Client: The target is a single-stranded DNA binding protein from Demerecviridae.

Target sequence: MVKLKNHRACVVGSRNIDELDRHRIMVIGELLAKLGVAGASGNALGSDKEWDDYIFVQHFLPWNGYNDGFETDDAQMLSIDTCPEALLMEARRIAEEHHPAWDHLKRGGRAMHTRNVFQALGTSLSPETMADLTIYTASETPARVVKGGTRTAVEISRSYGIPTFNLRFTSDFEELKAILEEMLEN

Starting nanobody, numbered sequentially: QVQLVESGGGSAQPGGSLRLSCAVSGSDFNIFDAGWFRQAPGKQRELVARILGRRGKINYADSVKGRFTISRDNGWNTVYLQSNSLKPEDSAVYYCNVISVDGSTKRIENYWGQGTQVTVSS

Modelled complex:
Amino acid sequence: MVKLKNHRACVVGSRNIDELDRHRIMVIGELLAKLGVAGASGNALGSDKEWDDYIFVQHFLPWNGYNDGFETDDAQMLSIDTCPEALLMEARRIAEEHHPAWDHLKRGGRAMHTRNVFQALGTSLSPETMADLTIYTASETPARVVKGGTRTAVEISRSYGIPTFNLRFTSDFEELKAILEEMLEN
Amino acid sequence: QVQLVESGGGSAQPGGSLRLSCAVSGSDFNIFDAGWFRQAPGKQRELVARILGRRGKINYADSVKGRFTISRDNGWNTVYLQSNSLKPEDSAVYYCNVISVDGSTKRIENYWGQGTQVTVSS
Repeated sequence: MVKLKNHRACVVGSRNIDELDRHRIMVIGELLAKLGVAGASGNALGSDKEWDDYIFVQHFLPWNGYNDGFETDDAQMLSIDTCPEALLMEARRIAEEHHPAWDHLKRGGRAMHTRNVFQALGTSLSPETMADLTIYTASETPARVVKGGTRTAVEISRSYGIPTFNLRFTSDFEELKAILEEMLEN
Repeated sequence: QVQLVESGGGSAQPGGSLRLSCAVSGSDFNIFDAGWFRQAPGKQRELVARILGRRGKINYADSVKGRFTISRDNGWNTVYLQSNSLKPEDSAVYYCNVISVDGSTKRIENYWGQGTQVTVSS
């Protein structure tokens, strides 16, 4: 059940998106804008940046310079480079809990998955900043296991009871669209 | 914390014009997006116009396209809605909305004004 408590959506996905992905992001993004919902993402190419055309997106960086992104004074871009140590340690602990191959990640991979915790749980990693829903565009196995770097944000979302929608699945797209349209009518 | 105060509402004849202003005040804030919404009695609040601050992308409700223009000053101190060719169905309370980030907590915040009444004679 989607409930707009914080008016915040985790919006993440593949670096390689096609025209159908872009169309579905547009449709959902315009509905989110009408509902006053902002996004959280990771400044990656493709899906992460596509949302910028439709809603305000706060981007979380695994390091300054990631994809030409740098932390900004106005906090539109936030980097874990300057994250308070206690908060960073908590984010890392959560990422490790939700990544089955954590011990095999190199430092950069660990940083990316640590950053993904903030996409789902927000700036304080708490109910007051966590996403109301997670919307993604990524490939999945038949068992609905997300492929690629988007997996961490989706797995964390699921574990915290945050509803998740993969726009690459027509059923998810249509369900989310209907939910948001109903909110606008009521 | 951010406070929004709408002004410029009032009565107009059909075909007339009103310019709505939304004064933005407060400390320790950054404004990214702004919009104008309206609510007629017994109806839901609906989007009228929205501007995405960094990219300047503007969206209008179909019902006002070509008649209304949203704008803002460079410092986001004021957000405007120029409302031309007014119709009786434009009668509503108009609300300003901004998306900002709190400078201290870095939370995304959604702020609304008190509203300003627009009444177009039938």

Consultant: Every structure here, and every verdict on whether binding rises, falls or holds, is computed rather than measured.

Client: What does F32H/R54D/R107I do?

Consultant: The binder's F32, in CDR1, rests against target F56, D74 and Q76. Its R54, in CDR2, forms a salt bridge with target D74 and hydrogen-bonds to Q76, while R107, in CDR3, contacts target E128 and T129. Computed binding goes down, and no reliable pose emerges. An aspartate near target D74 may be repelled, but no swap is isolated.

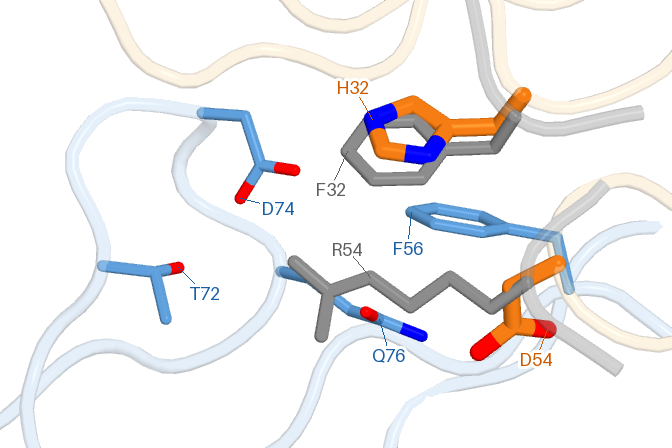
F32H and R54D beside target F56, D74 and Q76, with old side chains gray, new ones orange and target residues blue. Here and below, any dashes link polar atoms that lie close in one sampled model; a bond that most other predictions lack is treated as absent in the text.

Client: And D33Q?

Consultant: D33, in CDR1, lies against target F56 and hydrogen-bonds to its backbone. The swap is predicted to be neutral, so the start remains the incumbent. Glutamine only grazes target I55 and F56, and binder R55 loses its salt bridge to target D53, suggesting neither polar link is essential.

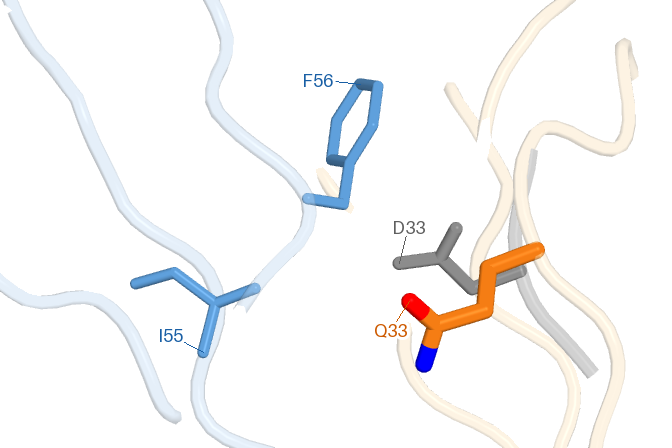
D33Q with target I55 and F56.

Client: What about R50L?

Consultant: R50, in CDR2, hydrogen-bonds to the backbone of target A33. This mutant is predicted to be deleterious and cannot be placed with confidence. Leucine's side chain cannot make that bond, and may offer too little in return in this setting.

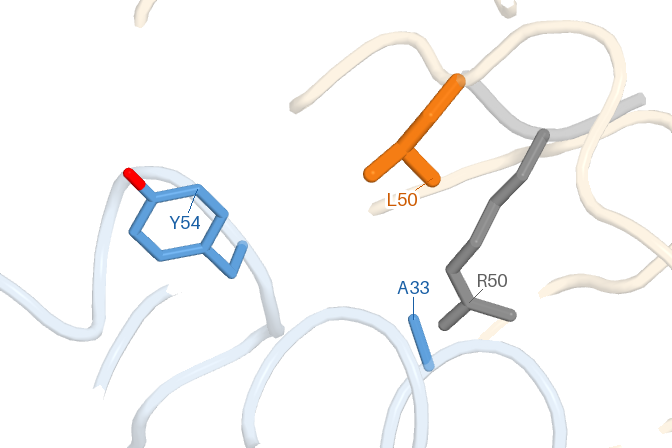
R50L near target A33 and Y54.

Client: How does F32Y/L52K/N110K fare?

Consultant: Besides F32 on target F56, this alters L52 in CDR2, which sits against target Y54 and I55, and N110 in CDR3, which hydrogen-bonds to the backbone of target G36. Computed binding goes down, with no dependable pose. Lysine may suit the hydrophobic spot at binder position 52 poorly, though either other swap could contribute.

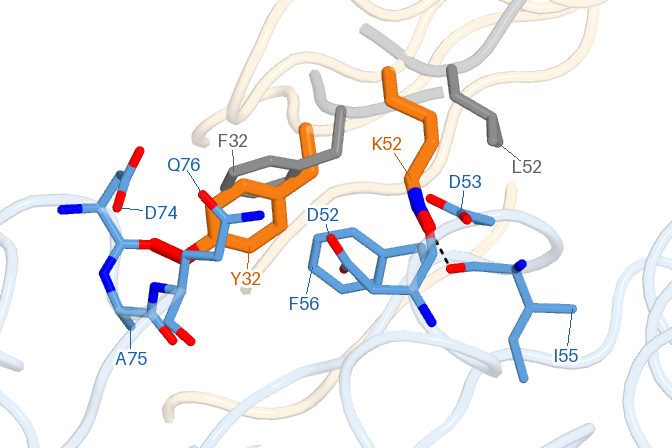
F32Y and L52K with target residues including I55, F56 and D74.

Client: And F32I/L52R/N110D, at the same positions?

Consultant: The old contacts again include target F56, I55 and G36, respectively. The prediction is deleterious, and the pose uncertain. Both mutants put a charge in place of binder L52, a plausible shared cause, but both also replace F32 and N110.

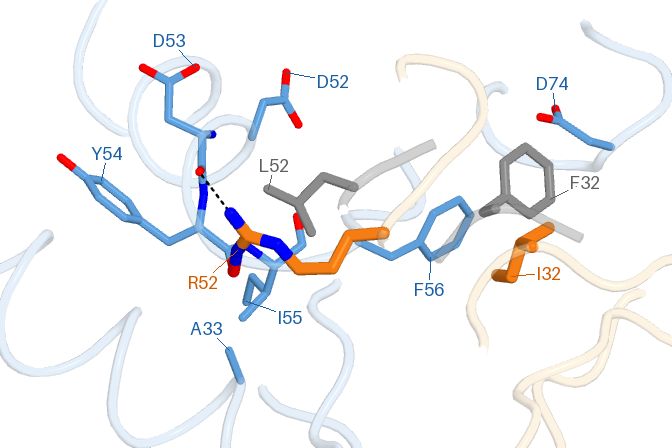
L52R and F32I with target residues including Y54, I55 and F56.

Client: What happens with R54Y/R55K?

Consultant: In CDR2, R54 engages target D74 and Q76, while R55 hydrogen-bonds to the backbone of target D52 and pairs with D53. Computed binding holds about level, and the incumbent stays. Tyrosine leans on target Q76, and lysine keeps the salt bridge to target D53. The bridge to target D74 therefore looks dispensable.

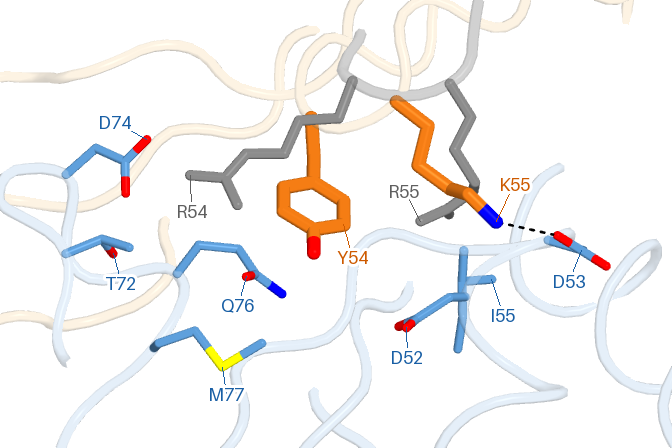
R54Y and R55K with target residues including D52, D53, D74 and Q76.

Client: How about F32N/D33Q/K106R?

Consultant: F32 and D33 both touch target F56. K106, in CDR3, lies along target A75, L78 and T123, its backbone bonded to target Q58. Together the swaps are predicted to be neutral and are not kept. Binder N32 gains a hydrogen bond to the backbone of target D74 but leaves Q76, and Q33 bonds to target F56's backbone. Binder R106 keeps lysine's contacts and adds a salt bridge to target E71. Extra polar links evidently need not improve the prediction.

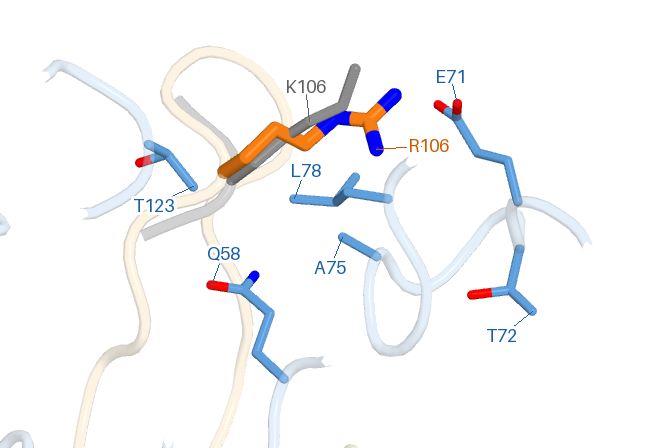
K106R with target residues including Q58, E71, L78 and T123.

Client: What of N30K/R50L/I108S?

Consultant: N30, in CDR1, touches target D74, R50 bonds to target A33, and I108, in CDR3, nestles against target A38, F56 and Q58. Down goes computed binding, without a trustworthy pose. R50L was unfavorable alone and may suffice to explain this, although serine also gives up isoleucine's nonpolar bulk.

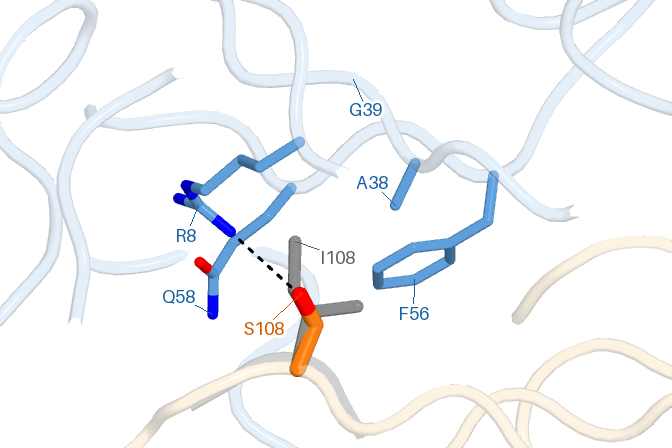
I108S with target residues including A38, F56 and Q58.

Client: And F32H/D33Q/R54S?

Consultant: These residues cover target F56, D74 and Q76, with R54 supplying the salt bridge. Computed binding goes up sharply, and this becomes the incumbent. Histidine keeps phenylalanine's contacts and adds a hydrogen bond to target D74's backbone, while binder Q33 and S54 only brush the target. Elsewhere, binder L52, I99 and I108 gain contacts with target F56, A38 and R8, respectively. A ring that also hydrogen-bonds may suit this partly polar patch, but F32H appeared in an unfavorable mutant too, so the credit belongs to the combination.

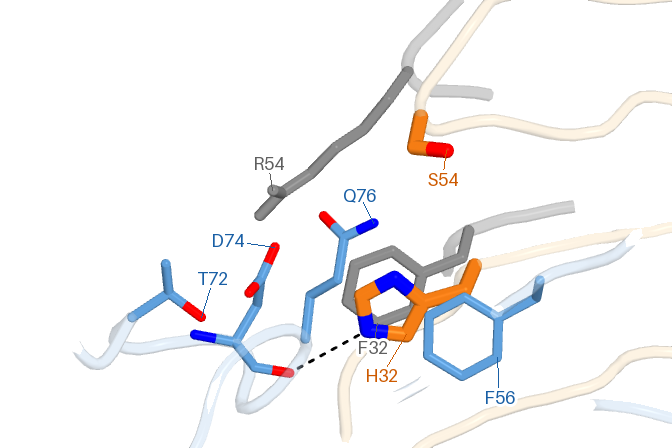
F32H and R54S beside target F56, D74 and Q76.

Client: From there, what does I99V/N110F do?

Consultant: In CDR3, I99 rests on target A38, and N110 bonds to target G36's backbone. The pair is predicted to be strongly deleterious, and no convincing pose is found. Valine shortens a nonpolar contact and phenylalanine cannot make the side-chain hydrogen bond, so either could be responsible.

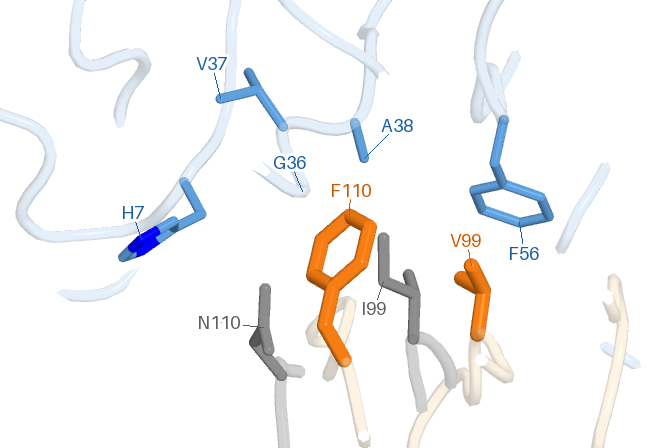
N110F and I99V with target residues including H7, G36 and A38.

Client: What about H32N/R107H?

Consultant: H32 touches target F56, D74 and Q76, while R107 lies against target E128 and T129, bonding to E128's backbone. Computed binding goes down steeply. Asparagine keeps the bond to target D74 but loses Q76, and binder H107 trades target E128 for a hydrogen bond to S124. Binder L52, I99 and I108 also shed contacts. The shorter side chains may seat the loops less well, though their shares cannot be separated.

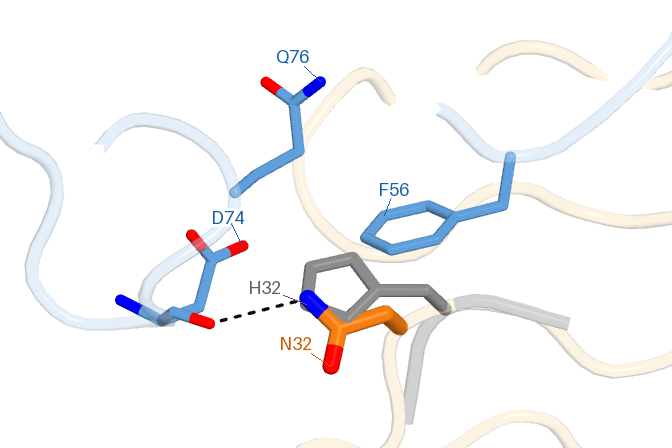
H32N with target F56, D74 and Q76.

Client: And Q33R/G103R?

Consultant: Q33 only skims target F56, and G103, in CDR3, has no lasting target contact. The prediction is strongly deleterious, with the pose unresolved. Arginine could crowd the space beside target F56, or losing glycine could strain CDR3. This mutant cannot tell us which.

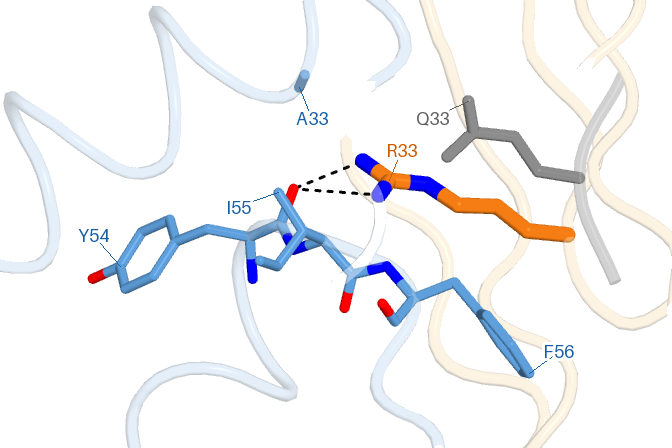
Q33R with target residues including Y54, I55 and F56.

Client: How does L52Y/R107N compare?

Consultant: In the incumbent, L52 sits on target I55 and F56, and R107 reaches target E128 and T129. There is a large drop in computed binding. Tyrosine leaves its hydrophobic partners and just grazes target D52 and D53, asparagine bonds to target T123 instead, and binder I99 loses target A38. Both original contact patches are abandoned, which probably explains the cost.

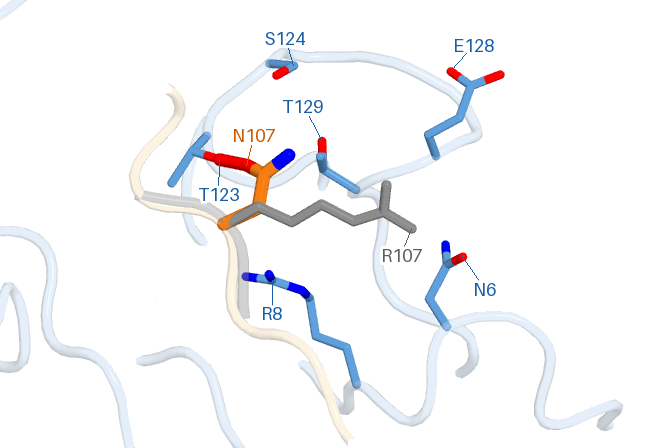
R107N with target residues including T123, E128 and T129.

Client: What does R50F do?

Consultant: R50 now hydrogen-bonds to the backbone of target Y54. The swap is predicted to be beneficial and joins the incumbent. Phenylalanine settles against target A33, suggesting that nonpolar contact can outweigh the bond. Hydrophobicity alone is not the explanation, since leucine was unfavorable in the starting design. Shape or the intervening swaps may matter.

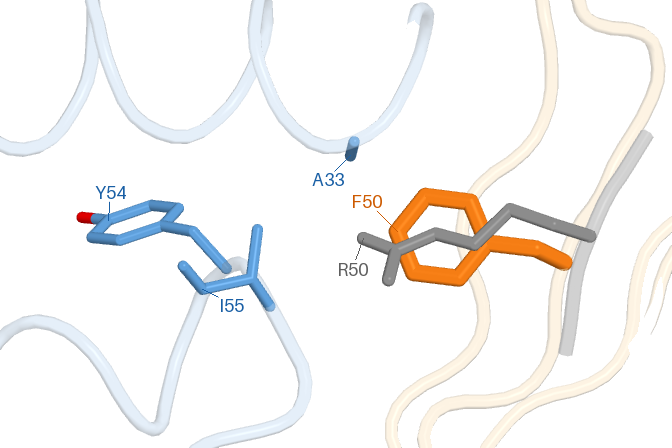
R50F with target A33, Y54 and I55.

Client: And F50I/T105D?

Consultant: F50 touches target A33, and T105, in CDR3, hydrogen-bonds through its backbone to target T123. Computed binding goes up, so both swaps are carried forward. Isoleucine stays on target A33, and aspartate keeps the backbone bond. Meanwhile, binder L52 and I108 lose target F56, and R107 loses its bond to target E128. The contacts do not explain the gain, and neither swap can claim it alone.

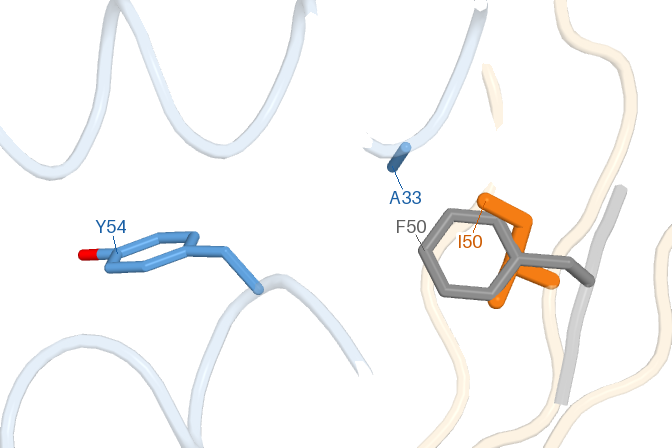
F50I with target A33 and Y54.

Client: What about I108K?

Consultant: I108 now rests against target R8 and A38. Lysine is predicted to be strongly deleterious, leaving no credible pose. It probably brings a positive charge too near target R8 while removing a branched, nonpolar surface from target A38.

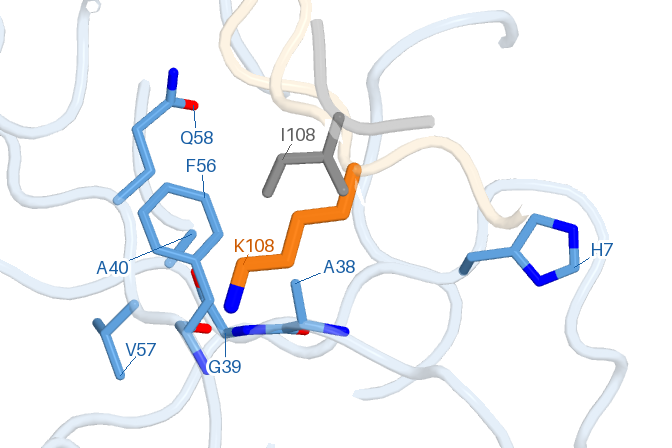
I108K laid onto the earlier design's pose, with target residues including H7, A38, F56 and Q58.

Client: And G103R on its own?

Consultant: G103 has no persistent partner on the target. Computed binding is essentially unchanged, and the incumbent stands. Arginine finds no regular partner either, while binder K57 loses contact with target D53. This points to Q33R as the likelier problem in the earlier pair, although the background has changed.

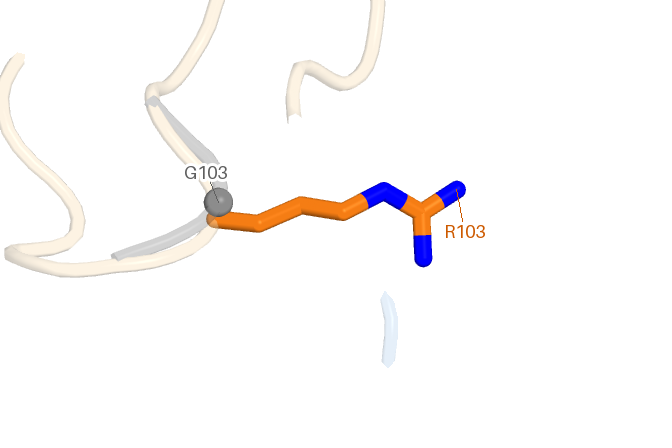
G103R, with no target residue close enough to be drawn.

Client: Which design is best overall?

Consultant: The one carrying F32H/D33Q/R50I/R54S/T105D. Its predicted binding is far better than the start's, and its interface is modelled with confidence.

Its sequence is: QVQLVESGGGSAQPGGSLRLSCAVSGSDFNIHQAGWFRQAPGKQRELVAIILGSRGKINYADSVKGRFTISRDNGWNTVYLQSNSLKPEDSAVYYCNVISVDGSDKRIENYWGQGTQVTVSS

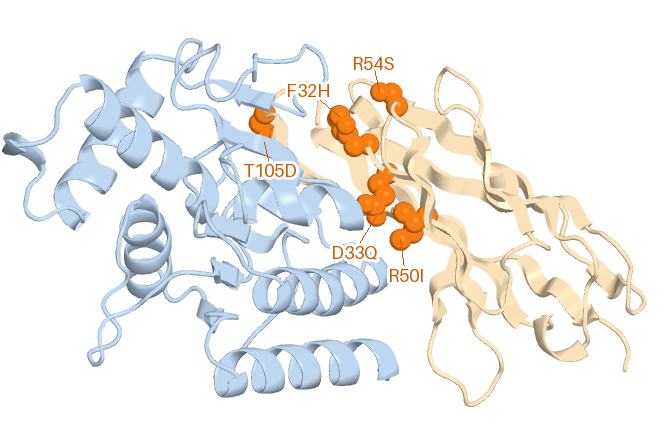
The whole final complex, with the target pale blue, the binder pale orange and side chains that differ from the start as orange spheres.

Client: So what does this target want from a binder?

Consultant: The predictions favor close packing supported by hydrogen bonds to the target's backbone. Around target F56, D74 and Q76, they favor histidine at binder position 32, in company with Q33 and S54. Binder V101 also touches target F56. Aliphatic side chains serve nearby: binder I50 on target A33, L52 on target Y54 and I55, I99 on target G36 and A38, and I108 on target R8 and A38. In the framework, binder F37 and L47 meet target K34.

CDR3 adds backbone bonds from binder D105 and K106 to target T123 and Q58, while binder N110 bonds to target G36 and R107 lies on target T129. Every mutant replacing binder L52, R107 or N110 lowers computed binding, though none changes them singly, so keeping them is the cautious choice.

The clearest thing to avoid is lysine at binder position 108. Arginine at 33, aspartate at 54 and charged or bulky residues at 52 are suspect, and position 50 does not reward every hydrophobic residue in every background. The predictions give little reason to chase salt bridges to target E71 or D74, or to add charge at binder position 103.